Client: The target is a YCII-related domain-containing protein from Mobilicoccus, perhaps one domain of it: MAFYVVTYHYRADPRIDEVRPRHREFLATLVERGVLRASGPLVGVEKPAAVLVCEAESAEAVETALADDPFRTEGILERSEITEWNPVIGVFAS
The starting binder is a nanobody: QVQLQESGGGLVQAGESLRLSCAASGGLKHILILGWFRQAPGKEREFVASINTRTGRTYAMDFVKGRFTISRDNSKNTLYLQMNSLKPEDTAVYYCAAGYAAGLSTREDDYDYWGQGTQVTVSS

Predicted starting complex, target first:
């Protein structure tokens, strides 16, 4: 098990607000499964983006868990990145 | 997928009390925050109070402190706003809202579903 920081980069797509409730409902199922530990949009940035903190066996497990995210399946994401993260200090450091 | 319907608004005199209700239905399983917002004539909609559906923790803005109380019933499908010591400046349309946010969020953008609103009018 390891932590992963996922960054979503959004297209300038007018459908974002319509899809967001389904996206957030989907993420809530990942919280229930213990895969998603934190998520939220970046505030005050020039281009819309969000960060997800995931806990999984591998980066591939994270990618599989996020595959059905409505933001992916509806083509809202311009790109995304997955980076392994070591939470040395704070609520995830235990 | 979530439907919210407010009720209990009306005309009251200053100093009186009123209780608003919000009936929630649909896919409520993962809803983590319920809240009340209000919009006075000619003003922006503003946060009033919220409750976390898992912990029961509440938060209310200072302008209603000690006067308004947010609560839920044991069924967890009805949200209330008890409004005591009402003032003319409390006159507004009151909205129920629900979201997937995990905190006591005061931001409109963190609420994913909204009711139609109920009018509260406080005469002097």
């Amino acid at each position: 098990m390891a932590f992963y920081v996922v960054t979503y980069h959004y297209r300038a797509d007018p459908r974002i607000d319509e899809v967001r409730p389904r996206h957030r409902e989907f993420l809530a199922t990942l919280v229930e499964r213990g895969v998603l530990r934190a998520s939220g949009p970046l505030v005050g940035v020039e281009k819309p983006a969000a960060v997800l903190v995931c806990e999984a066996e591998s980066a591939e497990a994270v990618e599989t868990a996020l595959a059905d995210d409505p933001f992916r399946t509806e083509g809202i994401l311009e790109r995304s990145e997955i980076t392994e993260w070591n939470p040395v200090i704070g609520v995830f450091a235990s | 997928q979530v439907q919210l319907q407010e009720s209990g608004g009306g005309l009251v005199q200053a100093g009186e009390s009123l209780r608003l209700s919000c009936a929630a239905s649909g896919g409520l399983k993962h809803i983590l925050i319920l809240g009340w917002f209000r919009q006075a004539p000619g003003k922006e909609r503003e946060f009033v109070a919220s409750i976390n559906t898992r912990t029961g923790r509440t938060y209310a803005m200072d302008f209603v402190k000690g006067r308004f109380t947010i609560s839920r019933d044991n069924s967890k499908n009805t949200l209330y706003l008890q409004m005591n010591s009402l003032k003319p400046e409390d006159t507004a349309v009151y909205y129920c809202a629900a979201g997937y946010a995990a905190g006591l969020s005061t931001r409109e953008d963190d609420y994913d579903y909204w009711g139609q609103g109920t009018q509260v009018t406080v005469s002097s």
Where does the one meet the other?

Consultant: On a mostly helical face of the target, between Arg20 and Glu32. It is rich in charge, with arginines at 20 and 24 and glutamates at 25 and 32, and has smaller apolar spots such as Pro21 and Ala28. Two binder loops reach it. In CDR1, Lys29 forms a salt bridge with target Glu32, while His30 packs against Ala28 and hydrogen-bonds to Glu32. In CDR3, Tyr100 lies against Pro21, Arg24 and Glu25; Asp109 makes a hydrogen bond to Arg24 through its backbone; Asp112 touches Pro21 and pairs with Arg24; and Tyr113 rests on Pro21. Residues are numbered sequentially along each chain, not by an antibody scheme. The structures and the binding effects are all model predictions, so experiments might show something different.

Client: First step. Statement: p.Lys29Leu/p.Asp112Tyr/p.Tyr113Asp would impair recognition of the target. True?

Consultant: True; recognition is predicted to be badly impaired, so the starting design stays the current lead. Before the change, Lys29 pairs with target Glu32, Asp112 with Arg24, and Tyr113 covers Pro21. Afterwards the model finds no placement of the binder it can trust. Losing two charges that face opposite charges on the target is a likely cause, but the three mutations can't be separated.

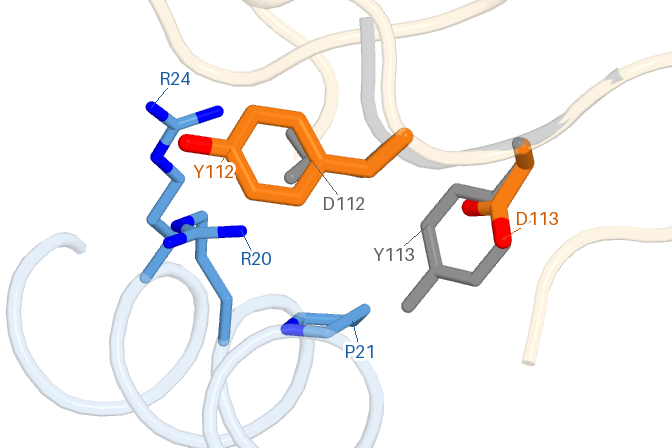
Close-up of p.Asp112Tyr/p.Tyr113Asp laid onto the earlier design's pose, with the old side chains gray, the new ones orange, and target Arg20, Pro21 and Arg24 blue. In every panel, a dashed line is a polar contact in that particular model; some don't hold up in repeat predictions, and the text doesn't count them.

Client: Say we engineer p.Tyr100Ile into the CDR3 of the current lead. Gain, loss, or no real change in binding?

Consultant: A large loss, by prediction, and the lead is unchanged. Tyr100 touches target Pro21, Arg24 and Glu25 at once. With isoleucine there, the modelled complex has no dependable arrangement. Isoleucine is greasy but has neither an aromatic ring nor a hydroxyl, and this partly charged spot probably needs one or both.

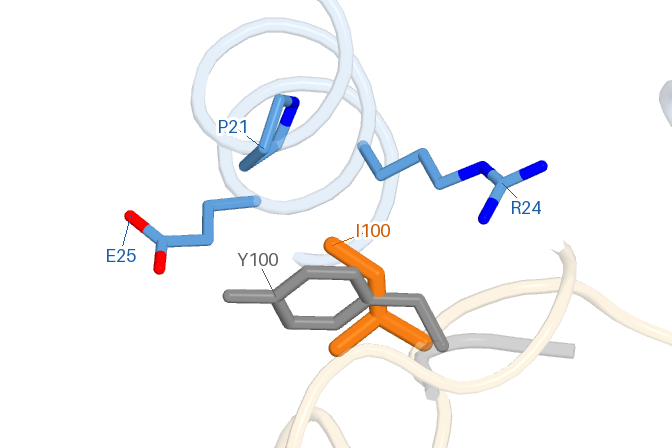
Close-up of p.Tyr100Ile, with target Pro21, Arg24 and Glu25.

Client: Does the p.Tyr100Asn/p.Asp110Gln/p.Asp112Gln variant weaken or strengthen the association of the binder with the target?

Consultant: It weakens it greatly, the model predicts, and the mutations are dropped. Tyr100 gives up its broad contact, and Asp112 gives up the negative charge that pairs with target Arg24. Asp110 only grazes Arg24 to begin with. Uncharged glutamine can't replace a salt bridge, which may be part of the story, though the step doesn't show which mutation costs most.

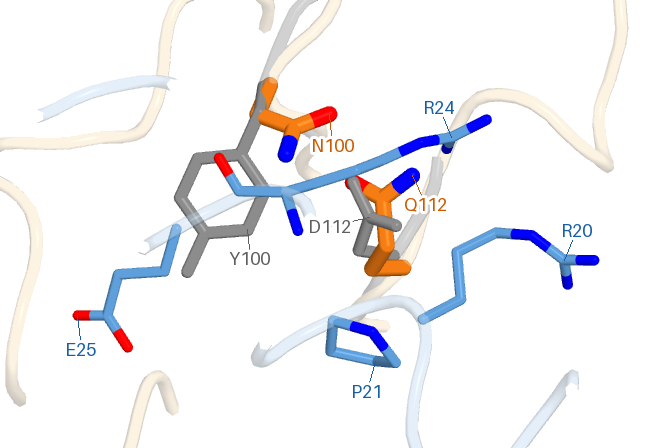
Close-up of p.Tyr100Asn/p.Asp112Gln laid onto the earlier design's pose, with target Arg20, Pro21, Arg24 and Glu25.

Client: Statement: p.Tyr113Phe would impair recognition of the target. True?

Consultant: True; recognition is predicted to be impaired, plainly though not as drastically as in the steps so far. The current lead keeps Tyr113, which sits on target Pro21. Phenylalanine keeps the ring and removes only the hydroxyl, yet the pose is no longer reliable. That hydroxyl seems to matter, although the contacts show no hydrogen bond that would say how.

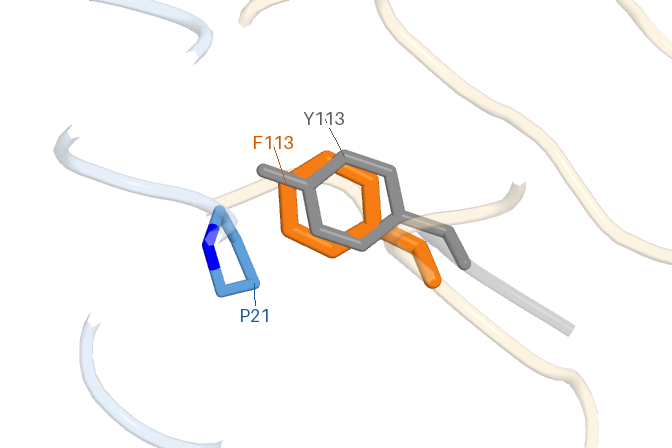
Close-up of p.Tyr113Phe, with target Pro21.

Client: Say we engineer p.Asp109Phe into the current lead. Gain, loss, or no real change in binding?

Consultant: A gain, the model predicts, and a clear one, so p.Asp109Phe is carried forward in a new current lead. The aspartate's contact is a hydrogen bond from its backbone to target Arg24, and that survives the swap. What is new is the phenylalanine side chain packing on Arg20. A flat aromatic ring can lie well against the long side chain of an arginine, which probably explains the benefit.

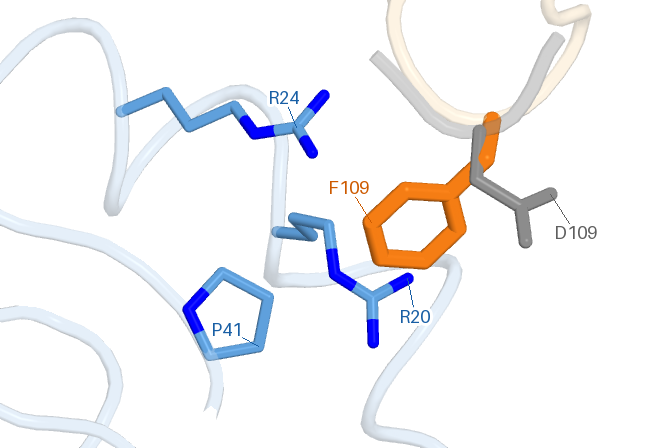
Close-up of p.Asp109Phe, with target Arg20, Arg24 and Pro41.

Client: Does the p.Tyr100Trp variant weaken or strengthen the association of the binder with the target?

Consultant: It weakens it severely, according to the prediction, so Tyr100 stays. Tryptophan is aromatic too, but the contacts with target Pro21, Arg24 and Glu25 can no longer be placed with confidence. An aromatic ring alone is evidently not enough here; the larger side chain may simply not fit.

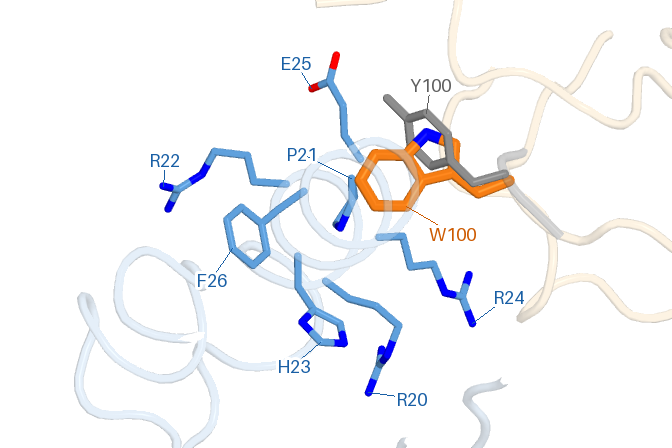
Close-up of p.Tyr100Trp laid onto the earlier design's pose, with target Arg20, Pro21, Arg22, His23, Arg24, Glu25 and Phe26.

Client: Statement: p.Tyr100Ala would impair recognition of the target. True?

Consultant: True; the predicted impairment is large, and the current lead stands. Alanine removes nearly all of the side chain that covers target Pro21, Arg24 and Glu25, and the model loses its grip on the binding pose. The likely reason is lost contact surface.

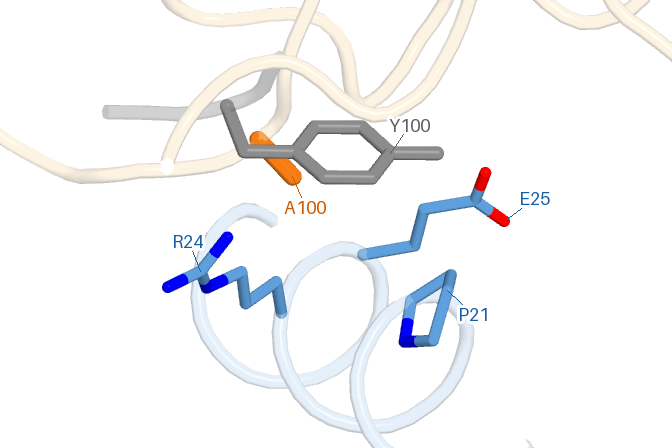
Close-up of p.Tyr100Ala, with target Pro21, Arg24 and Glu25.

Client: Say we engineer p.Asp110Ser into the current lead. Gain, loss, or no real change in binding?

Consultant: No real change is predicted, and the mutation isn't carried forward. Asp110 makes only a glancing contact with target Arg24, and Ser110 does the same. Its charge apparently contributes little, unlike a residue engaged in a firm salt bridge.

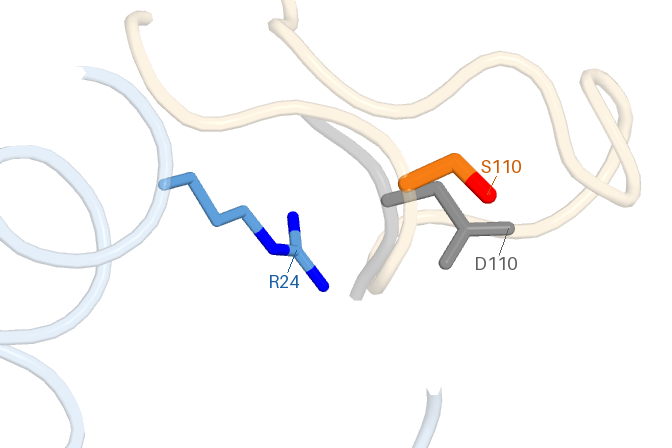
Close-up of p.Asp110Ser, with target Arg24.

Client: Does the p.Leu34Met/p.Ala102Met/p.Thr106Pro variant weaken or strengthen the association of the binder with the target?

Consultant: It strengthens it, by the model's estimate, and all three mutations join the current lead. Leu34 is in CDR1, the other two in CDR3. None of the three positions holds a lasting contact with the target before or after, so the contacts don't explain the gain. An effect on the loops themselves is possible, but the credit can't be divided.

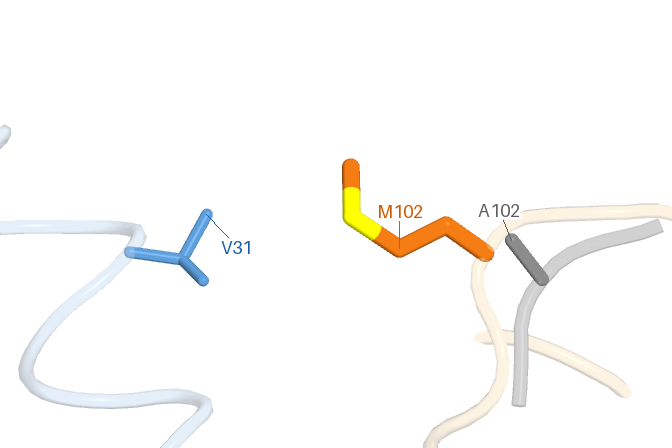
Close-up of p.Ala102Met, with target Val31.

Client: Statement: p.Gly27Tyr/p.Phe109Leu/p.Asp112Glu would impair recognition of the target. True?

Consultant: True; recognition is predicted to suffer heavily, and none of the three is kept. Gly27 lightly brushes target Glu25, Phe109 packs on Arg20, and Asp112 pairs with Arg24. In the variant no trustworthy pose remains. Glutamate preserves the negative charge and leucine is still apolar, so broad similarity doesn't rescue the set. Leucine's missing ring may contribute, but the blame stays shared.

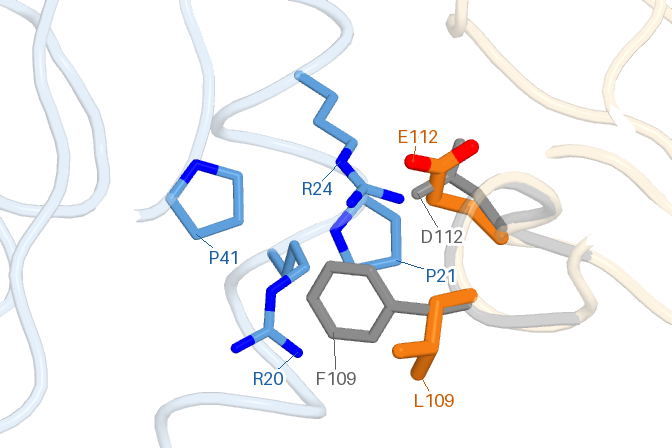
Close-up of p.Phe109Leu/p.Asp112Glu laid onto the earlier design's pose, with target Arg20, Pro21, Arg24 and Pro41.

Client: Say we engineer p.Leu32Ala into the CDR1 of the current lead. Gain, loss, or no real change in binding?

Consultant: A gain is predicted, and p.Leu32Ala enters the current lead. Neither the leucine nor the alanine has a stable contact with the target, so the reason can't be read from the interface. The smaller side chain might suit the binder's own packing, but that is only a guess.

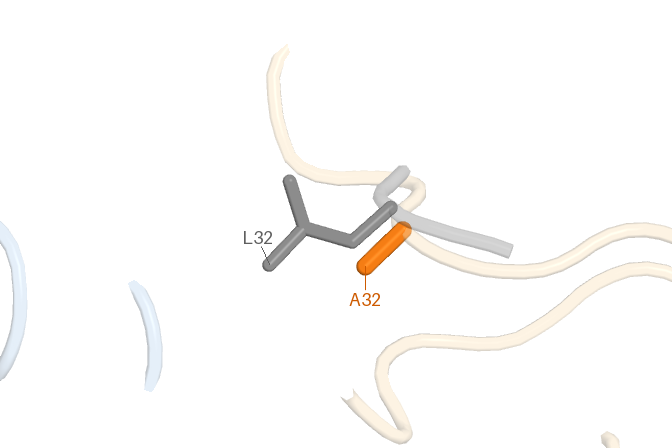
Close-up of p.Leu32Ala, where no target residue is close enough to be drawn.

Client: Does the p.Phe109Glu variant weaken or strengthen the association of the binder with the target?

Consultant: It weakens it, the model predicts, by a plain margin, so Phe109 stays. The backbone hydrogen bond to target Arg24 persists, but the packing on Arg20 is gone. A negative charge near two arginines sounds attractive, yet it doesn't seem to make up for the lost aromatic contact.

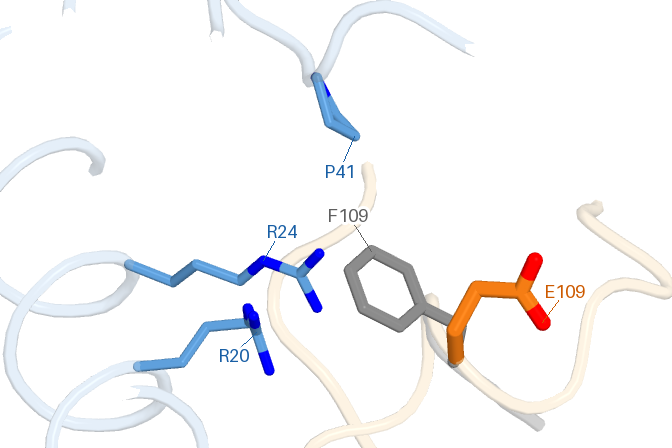
Close-up of p.Phe109Glu, with target Arg20, Arg24 and Pro41.

Client: Statement: p.Tyr111Gln would impair recognition of the target. True?

Consultant: True; a large impairment is predicted, and the current lead keeps Tyr111. This tyrosine has only a faint contact with target Arg24, too little to account for the size of the drop. With glutamine the pose becomes uncertain. Perhaps the tyrosine helps hold CDR3 in shape, but the contacts can't confirm it.

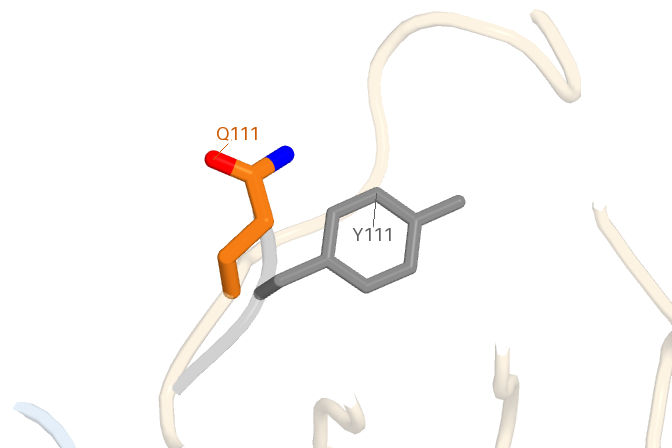
Close-up of p.Tyr111Gln laid onto the earlier design's pose, where no target residue is close enough to be drawn.

Client: Say we engineer p.Tyr113Trp into the current lead. Gain, loss, or no real change in binding?

Consultant: A heavy loss, by prediction, and the mutation is rejected. Tyr113 packs on target Pro21, and with tryptophan the model can't settle on how the partners meet. Phenylalanine, which is smaller, fails here too, so both the size and the hydroxyl of tyrosine appear to count.

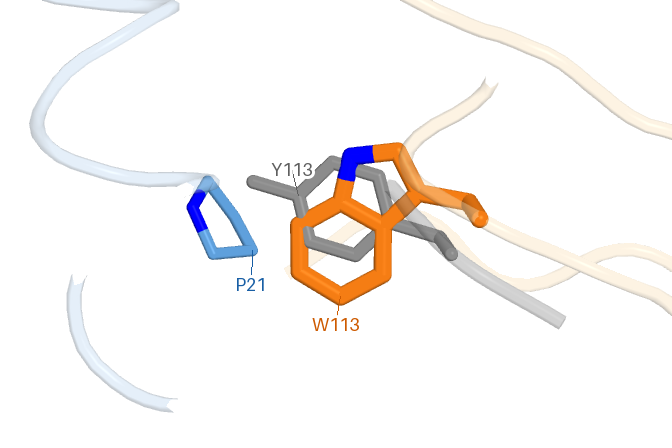
Close-up of p.Tyr113Trp, with target Pro21.

Client: Does the p.Tyr100Met variant weaken or strengthen the association of the binder with the target?

Consultant: It weakens it markedly in the prediction, and the current lead is unchanged. Methionine is long and flexible but not aromatic, and the tyrosine's contacts with target Pro21, Arg24 and Glu25 are not reliably replaced. As with isoleucine, apolar bulk seems a poor substitute.

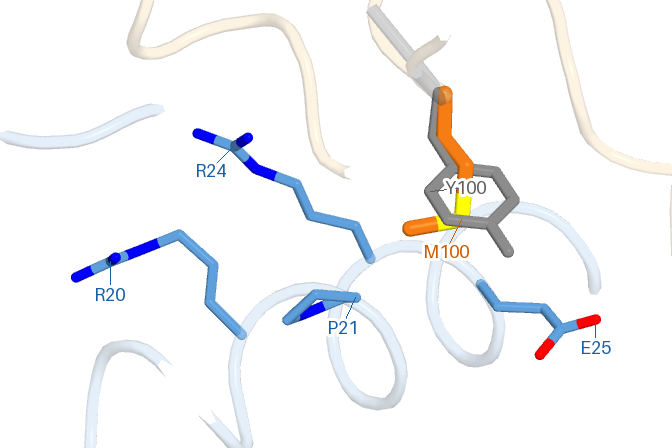
Close-up of p.Tyr100Met laid onto the earlier design's pose, with target Arg20, Pro21, Arg24 and Glu25.

Client: Statement: p.Lys29Trp would impair recognition of the target. True?

Consultant: True; the predicted impairment is large, and Lys29 remains. In the current lead, Lys29 only skims target Glu32, whereas the starting design has a salt bridge there. Tryptophan removes the positive charge and adds bulk, either of which could hurt, but so slight a contact doesn't fully explain so large a fall.

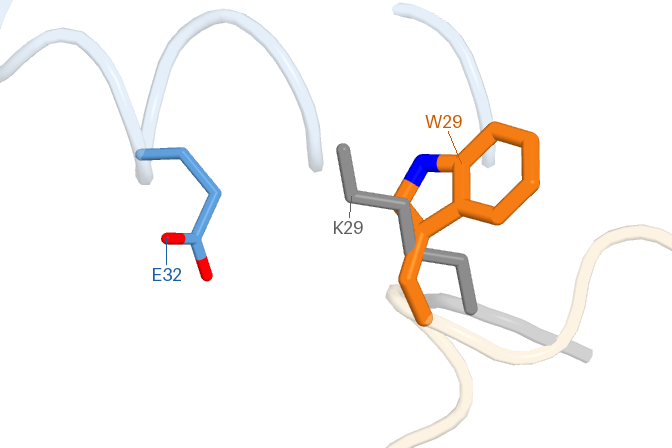
Close-up of p.Lys29Trp, with target Glu32.

Client: Say we engineer p.Gly27Thr/p.Met102Phe/p.Phe109Leu into the current lead. Gain, loss, or no real change in binding?

Consultant: A large loss is predicted, and all three are discarded. In the current lead, Met102 now packs on target Val31, Phe109 on Arg20, and Gly27 just reaches Glu25. The variant has no convincing pose. Giving up the ring at 109 may again be harmful, but the step doesn't isolate it.

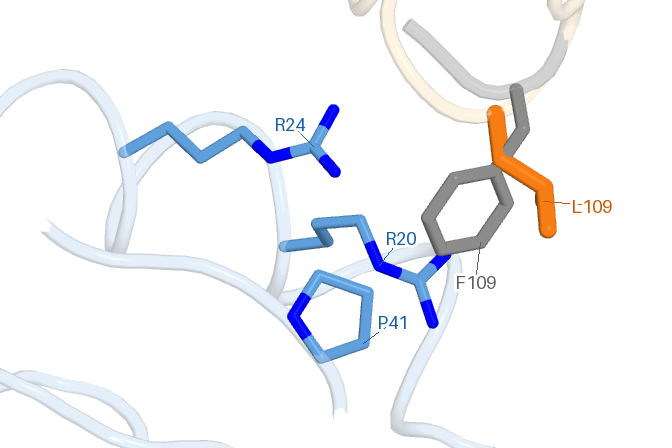
Close-up of p.Phe109Leu, with target Arg20, Arg24 and Pro41.

Client: Which design is best overall, then?

Consultant: The lead that has stood since p.Leu32Ala. It carries p.Leu32Ala/p.Leu34Met/p.Ala102Met/p.Thr106Pro/p.Asp109Phe and is predicted to bind far better than the start, with a confidently modelled interface: QVQLQESGGGLVQAGESLRLSCAASGGLKHIAIMGWFRQAPGKEREFVASINTRTGRTYAMDFVKGRFTISRDNSKNTLYLQMNSLKPEDTAVYYCAAGYAMGLSPREFDYDYWGQGTQVTVSS

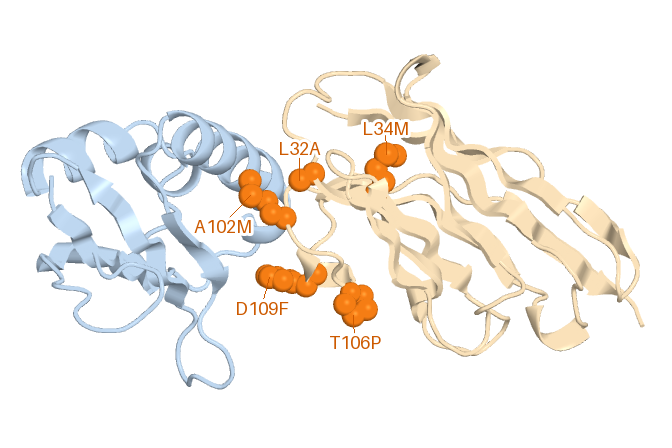
The whole final complex, with the target pale blue, the binder pale orange, and the side chains that differ from the start shown as orange spheres.

Client: What does this target want from a binder?

Consultant: The predictions favor a CDR3 that lays aromatic side chains over target Arg20, Pro21 and Arg24 and sets an acid against Arg24. Position 100 wants tyrosine: isoleucine, alanine, tryptophan and methionine each fail badly alone, and asparagine fails in company. Position 113 also wants tyrosine, since phenylalanine and tryptophan both lose. Position 109 favors phenylalanine, which packs on Arg20, over aspartate or glutamate; leucine there appears only in failed combinations.

Position 112 probably needs its aspartate for the salt bridge to Arg24, though it is never changed alone. Met102 offers an apolar contact to Val31, but it arrives with two other mutations, so its own value is unproven. In CDR1, His30 reaches Ala28 and Glu32 and is never varied, while Lys29 is best left alone.

Avoid swapping the key tyrosines for merely similar residues, and don't assume that a faint contact means a free position: 110 accepts serine, but 111 doesn't accept glutamine. Finally, leave room for changes away from the contacts, because p.Leu32Ala is predicted to help without touching the target.